Designing a nanobody against an oyster angiopoietin-1-like protein

A tyrosine on a β-strand is the most distinctive residue of this site on the target, an angiopoietin-1-like protein from oysters (Ostreidae). It offers a binder both a flat ring for packing and a hydroxyl for hydrogen bonding.

Target sequence: MDISEGGWTVIQNRFNGSLDFNRNWTDYKNGFGSPIGEYWIGNEVIYELTKNLSNFLHVTIMLTNVISLFQQYETLSIANELDNYILYLVGNSSGTLGDRMIKVPSGGKLNGMRFSTKDRDNDRHPGSCANKHLGGWWHNSCHDLYGSSSWIQPWYPKIGGGALIRETVMMVKRSYGKTTRSKSVSRNGRGNLLFWIFLQEL

Starting nanobody: QVQLVESGGGLVQPGRSLRLSCAASGYKLSSAIVAWYRQAPGKQRELVASIIDDDQTVYADSVKGRFTISRDNGKNTVYLQMNSLKPEDTAVYYCNVIVKNYWGQGTQVTVSS

Structure prediction before any mutation:
């Protein structure tokens, strides 16, 4: 899957478990891994992509039986580091995975949650969900199975286990005709963003 | 044309309450994520509270338990109820529609003896 295919930017790619996703805050902030392998693009890059511009969020999971499942959210935004990269999802979603981020029937909503890592606990659980489930994410409470494994929260219960997952991809894409971002604002970090995207493709 | 108008600011003594209002025209707030930000002199603008839907809210740690964000869809208005005000709450308070980047002009809150 190409980072810039059709204007999509890959923010997470996982396909063989070779990269450790149980990382600290600084690594999730700056990004880790390689564009030709597994990686997390970095929370600062996600913030810059989404702070003043509407972006679709697309999540794809390929199972070991080659069934591909997806969920697409109309708009993703995250807050800056000062606000702990709070997750904001605006509008509805559609797809074959089901919504596990906005309107979760079990009450484990992720919309509005702060990002947490093993060294920075911002979840609603008394203990650290990121430490318990070995990965950075917008953890809410880890009393349920939704917080299991660093592979694909929150869709673990839908899929029935991490062993059935072959690949996961998270991508964002600018929404057409809906942005209020000024051209001067859109150029803030634009060169840096293009540089990051180019490096990720290599 | 979208407009957000904040009101309800003023000068109050510590321990008192104020209710800020953010009324919108040209945009329906019922389907939006709306936030209150504040900026004190010499400080960066910071999140105070956001309302994602009727049962999902986010608060800064410094205001949790004292401030309540709410929405009245019939009036297309979002409120910030500020109880037990402290001098450190003194700031200009701004209403913002997250992602759409619509901002109001701000309303001054001053908490002083």

All statements about binding here rest on interface scores computed from predicted structures, with nothing measured. Numbering is sequential along each chain and follows no antibody scheme.

The tyrosine is target Y88, and in the starting model binder residues I33 (CDR1), S50 and I52 (CDR2) and I98 (CDR3) surround it. CDR2 also meets the target loop carrying K109, N111, G112 and R114, while CDR3 reaches target N52, S54, T75 and V90. Each variant is made from, and compared with, the best design so far, called the parent.

1. Q56→D, in CDR2, leaves predicted binding essentially unchanged. The glutamine hydrogen-bonds to the backbone of target N111, whereas the aspartate lies against target K109 and forms a salt bridge with it. One polar interaction seems to pay for the other, and Q56 stays.

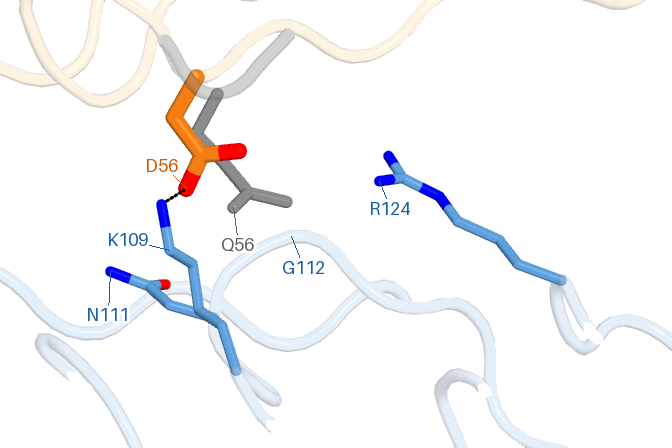
Q56→D beside target K109, N111 and G112, with the old side chain in gray, the new one in orange and target residues in blue. Throughout, dashed lines are the polar contacts of just the one model drawn; the discussion ignores those that don't recur across predictions.

2. The CDR2 pair I52→D and V58→N underperforms badly in silico. In the parent, I52 rests on target Y88 and N111, and V58 on target G112. The variant cannot be placed reliably on the target, plausibly because polar groups are costly to bury where hydrocarbon sat.

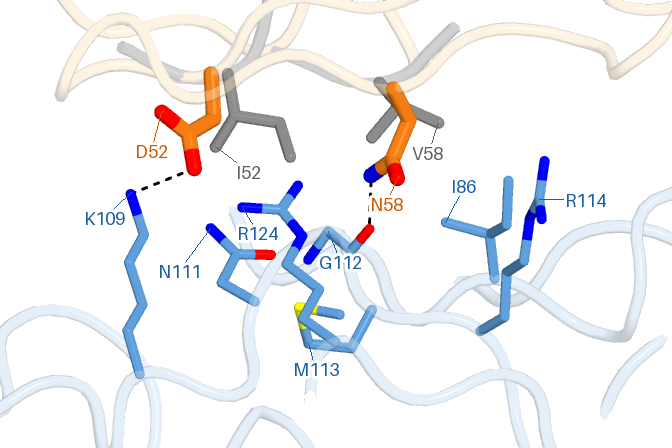
I52→D and V58→N near target I86, N111, G112 and R114.

3. With I52→F and V58→I, predicted binding is improved. Binder F52 keeps target Y88 and N111 and adds G112, while binder I58 reaches target I86 and Y88. The salt bridge to target K109 passes from binder D53 to D54. Larger nonpolar side chains probably enclose the tyrosine better, though this variant cannot divide the credit. It becomes the parent.

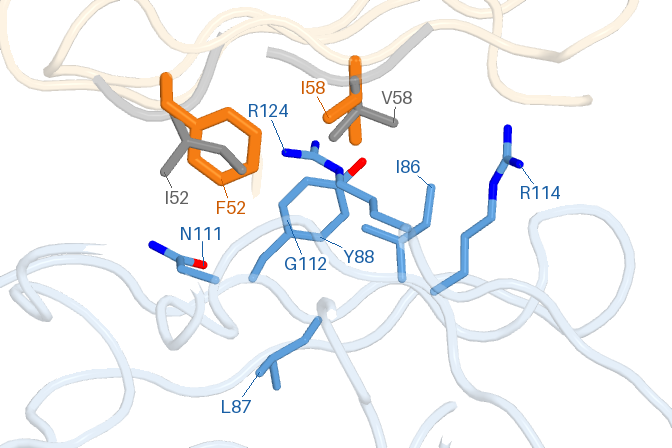
I52→F and V58→I with target I86, Y88, N111 and G112.

4. Combining F52→Y with I98→D in CDR3 is far inferior by the score. Both original residues touch target Y88, and no dependable binding mode emerges without them. A carboxylate beside the ring is a likely cause, but the added hydroxyl may also contribute.

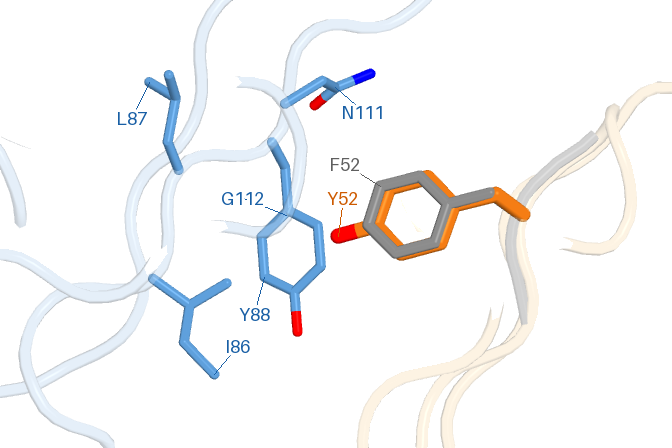
F52→Y, with the variant laid onto the parent's pose, near target Y88, N111 and G112.

5. N101→Y, in CDR3, is predicted to destabilize the complex. The binder's asparagine only grazes target N52, while the tyrosine presses against it. Closer contact brings no benefit here, and the contacts do not explain the loss.

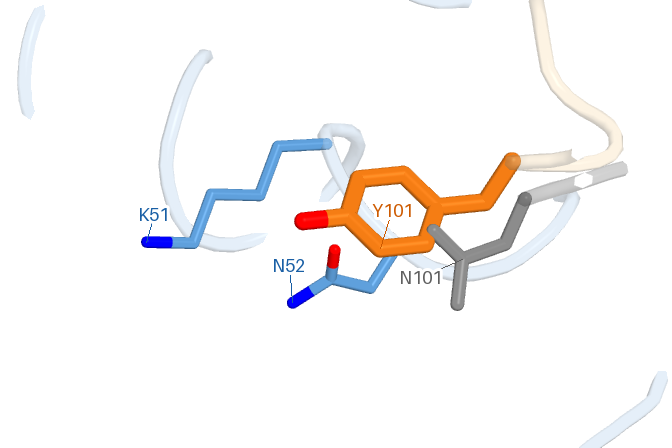
N101→Y next to target K51 and N52.

6. Y59→D, in CDR2, reduces predicted binding. Either residue hydrogen-bonds to target R114 through its backbone, so that contact cannot account for the difference. The aromatic side chain may instead support the nanobody's own structure.

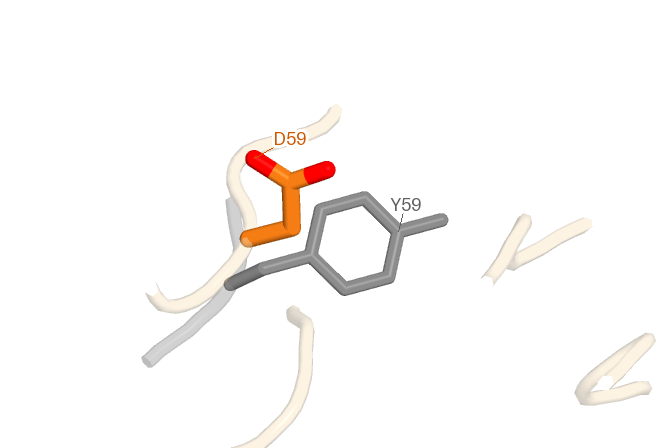
Y59→D, with no target residue near enough to be drawn.

7. D54→Q in CDR2, together with I98→F, sharply reduces predicted binding. The parent pairs its D54 with target K109 and sets I98 against target Y88, but the variant's placement is uncertain. Lost charge, crowding at the tyrosine or both could be responsible.

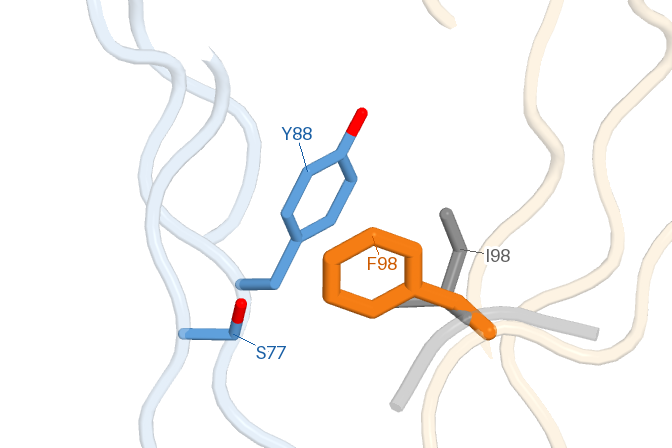
I98→F beside target S77 and Y88.

8. A variant carrying S50→Q in CDR2 and V99→I in CDR3 underperforms by a wide margin in silico. In the parent, binder S50 hydrogen-bonds to target Y88, and binder V99 sits against target S54 and T75. The variant yields no convincing complex. Both mutations add bulk, which suggests that at least one position has little spare room.

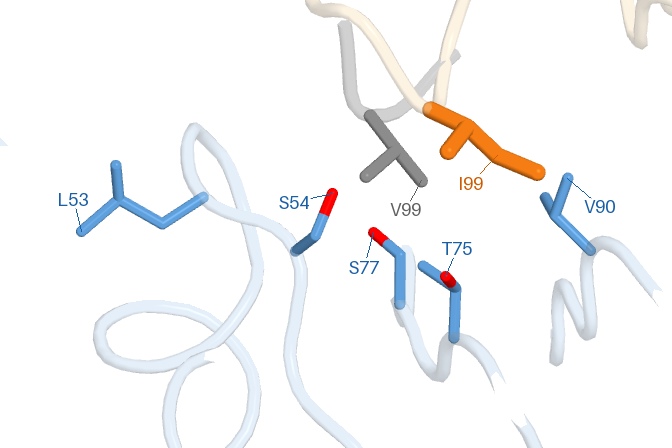
V99→I, with the variant superimposed on the parent's pose, among target S54, T75, S77 and V90.

9. The CDR3 mutations V99→N and K100→S are about level with the parent by the score. Binder N99 keeps target T75, leaves S54 and hydrogen-bonds to S77. Binder S100 brushes target K51 and N52, where the lysine had no consistent partner. These gains may be offset by the lost backbone bond from binder Y59 to target R114. Neither mutation is kept.

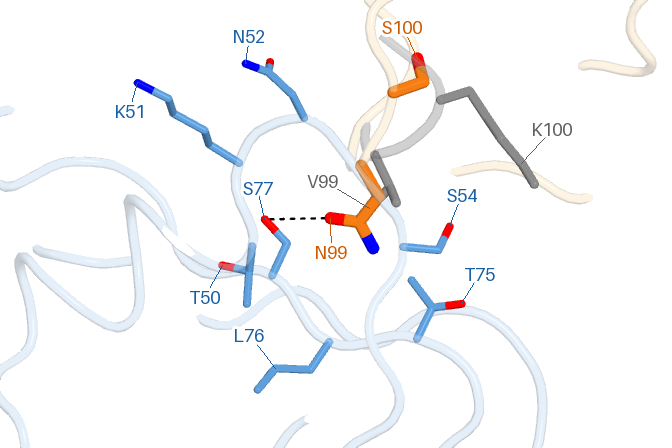
V99→N and K100→S with target K51, N52, S54, T75 and S77.

10. The reversion F52→I is inferior by the score. Isoleucine still meets target Y88 and N111 but loses G112. Because binder I58 remains, this comparison isolates the phenylalanine from variant 3 and shows that it contributes in its own right, probably by spanning strand and loop more fully.

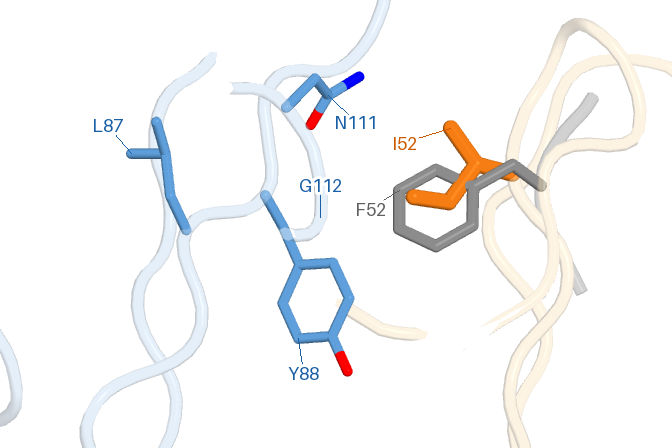
F52→I against target Y88, N111 and G112.

11. V99→L is predicted to destabilize the complex severely. Valine fits against target S54 and T75, whereas leucine leaves the nanobody without a well-defined position. Such a large effect from one extra carbon and a shifted branch point suggests a tight space.

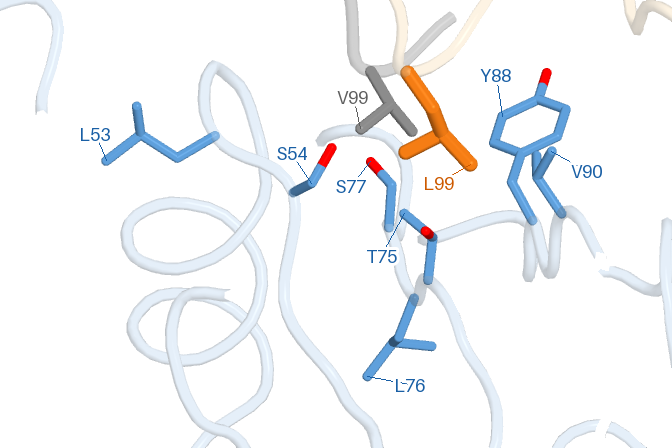
V99→L among target S54, T75, S77 and V90.

12. F52→L underperforms in silico. Of the ring's target partners, leucine retains N111 and loses Y88 and G112. The salt bridge from binder framework residue D61 to target R114 also disappears. Hydrophobicity alone appears insufficient here, since neither aliphatic replacement matches the flat ring.

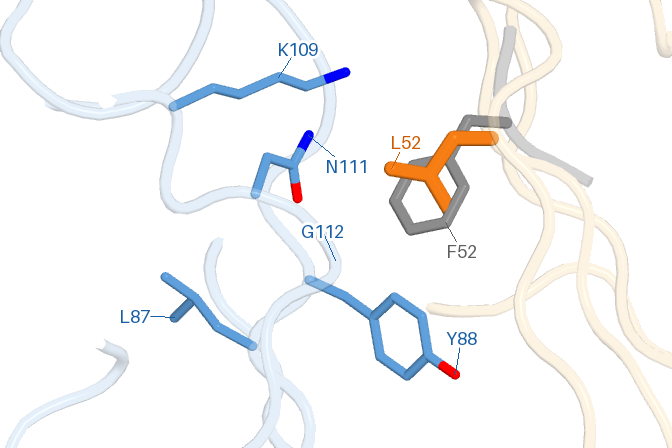
F52→L near target Y88, K109, N111 and G112.

13. When F52→I is paired with N101→H, predicted binding is reduced. Binder I52 touches target Y88 and G112 but not N111, and the histidine, like the asparagine, only skims target N52. Binder D54, I58 and V99 also lose their respective contacts with target K109, Y88 and S54. F52→I is unfavorable alone, so the histidine's effect is unclear.

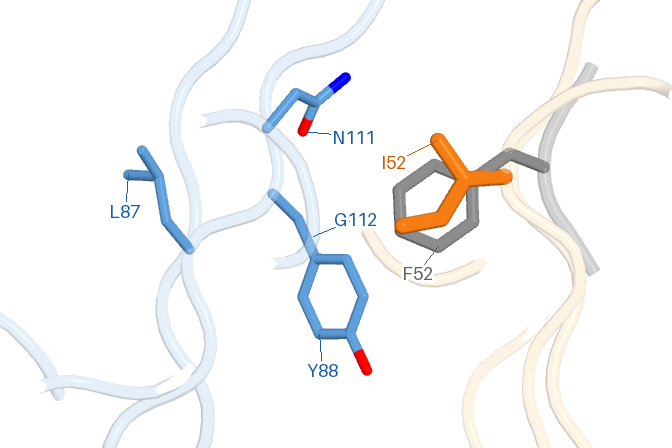
F52→I with target L87, Y88, N111 and G112.

14. V99→A is far superior by the score. Valine's packing against target S54 and T75 gives way to a hydrogen bond between the backbones of binder A99 and target S54. Binder K100 now bonds to that serine too, and binder N101 pairs backbone to backbone with target N52. Binder S50 gains packing against target Y88, although binder Y59 loses its bond to target R114. The small methyl group seemingly lets CDR3 approach closely enough for main chains to pair. This variant becomes the parent.

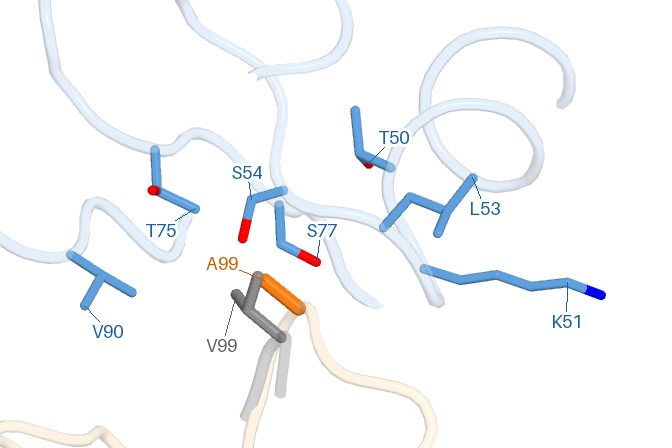
V99→A beside target L53, S54, T75 and V90.

15. N101→Q is inferior by the score. Glutamine preserves the packing against target N52 but loses the main-chain hydrogen bond to it. The amide chemistry is the same, so the extra length may be pulling the backbone out of alignment.

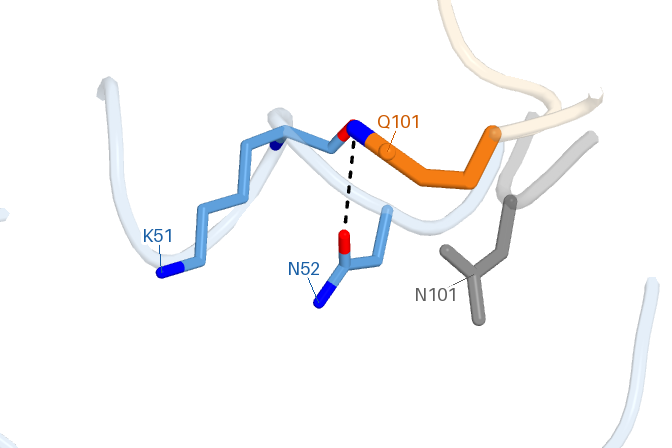
N101→Q alongside target K51 and N52.

16. Predicted binding is greatly reduced by D53→Y in CDR2 combined with A99→L. In the parent, binder D53 has only a glancing contact with target G91, while A99 bonds to the backbone of target S54. No trustworthy arrangement is found for the variant. Leucine is the likelier cause, given variant 11, but the tyrosine is not tested alone.

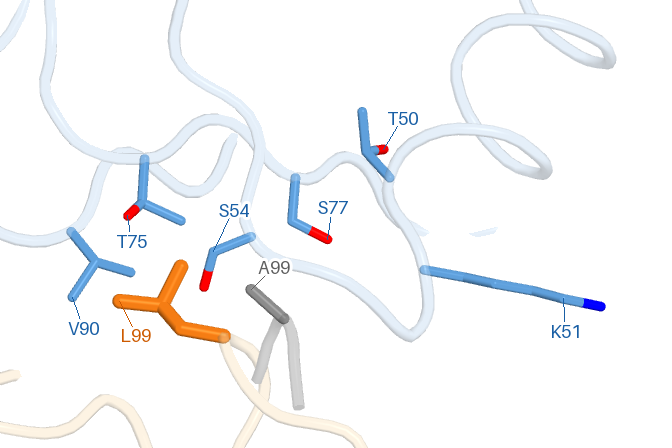
A99→L, with the variant placed on the parent's pose, near target S54, T75, S77 and V90.

17. Together, S50→P and N101→L are predicted to destabilize the complex. Proline still touches target Y88 but lacks serine's hydrogen bond to it. Leucine keeps the backbone bond and packing with target N52 and adds target L53. Elsewhere, binder L47 loses its backbone bond to target D83, binder I58 leaves target Y88, and binder D61 parts from target R114. These losses point toward the proline, without isolating it.

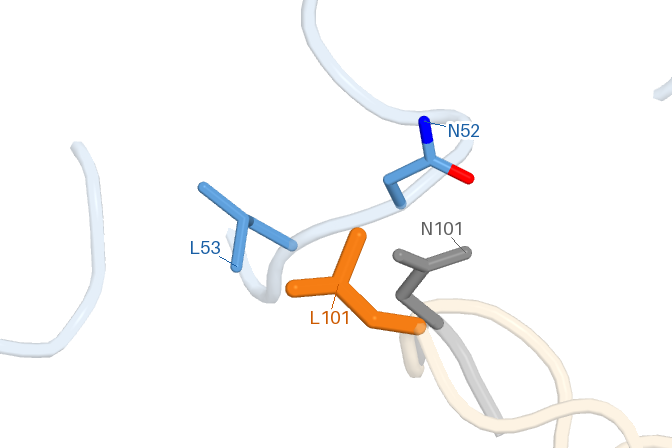
N101→L next to target N52 and L53.

18. Q56→D, made on the current parent, outperforms it in silico. Glutamine's hydrogen bonds to target K109 and the N111 backbone are replaced by a salt bridge to K109, which binder D54 also engages. The mutation is kept. It was neutral in variant 1, so its value depends on context. Perhaps the intervening mutations position CDR2 better for the charge pair, though the contacts do not settle this.

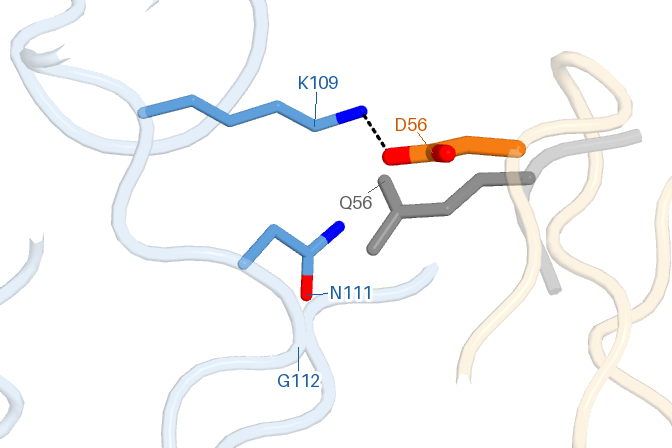
Q56→D with target K109, N111 and G112.

The best design overall carries I52→F, Q56→D, V58→I and V99→A. It is far superior to the starting nanobody by the score, and its interface is predicted with confidence.

Final nanobody: QVQLVESGGGLVQPGRSLRLSCAASGYKLSSAIVAWYRQAPGKQRELVASIFDDDDTIYADSVKGRFTISRDNGKNTVYLQMNSLKPEDTAVYYCNVIAKNYWGQGTQVTVSS

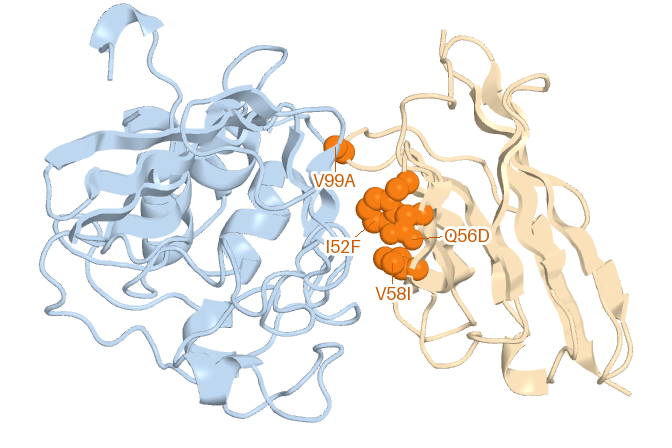
The whole final complex, with the target in pale blue, the binder in pale orange and side chains that differ from the start as orange spheres.

The predictions favor a binder that encloses target Y88 with nonpolar side chains: phenylalanine at binder position 52 and isoleucines at 33, 58 and 98, with a small serine at 50 supplying a hydrogen bond. Around this core, the best model has acidic residues facing basic ones, with binder D54 and D56 at target K109 and binder D61 at target R114. In CDR3, the predictions prefer alanine at 99 and asparagine at 101, whose backbones pair with target S54 and N52. They also favor keeping binder Y59.

On the same computed evidence, the binder should avoid leucine at 99, aliphatic replacements for F52, aspartate at 59, and tyrosine or glutamine at 101. Polar replacements in the nonpolar core and changes to binder S50, D54 or I98 also look unfavorable, although they appear only in paired mutations.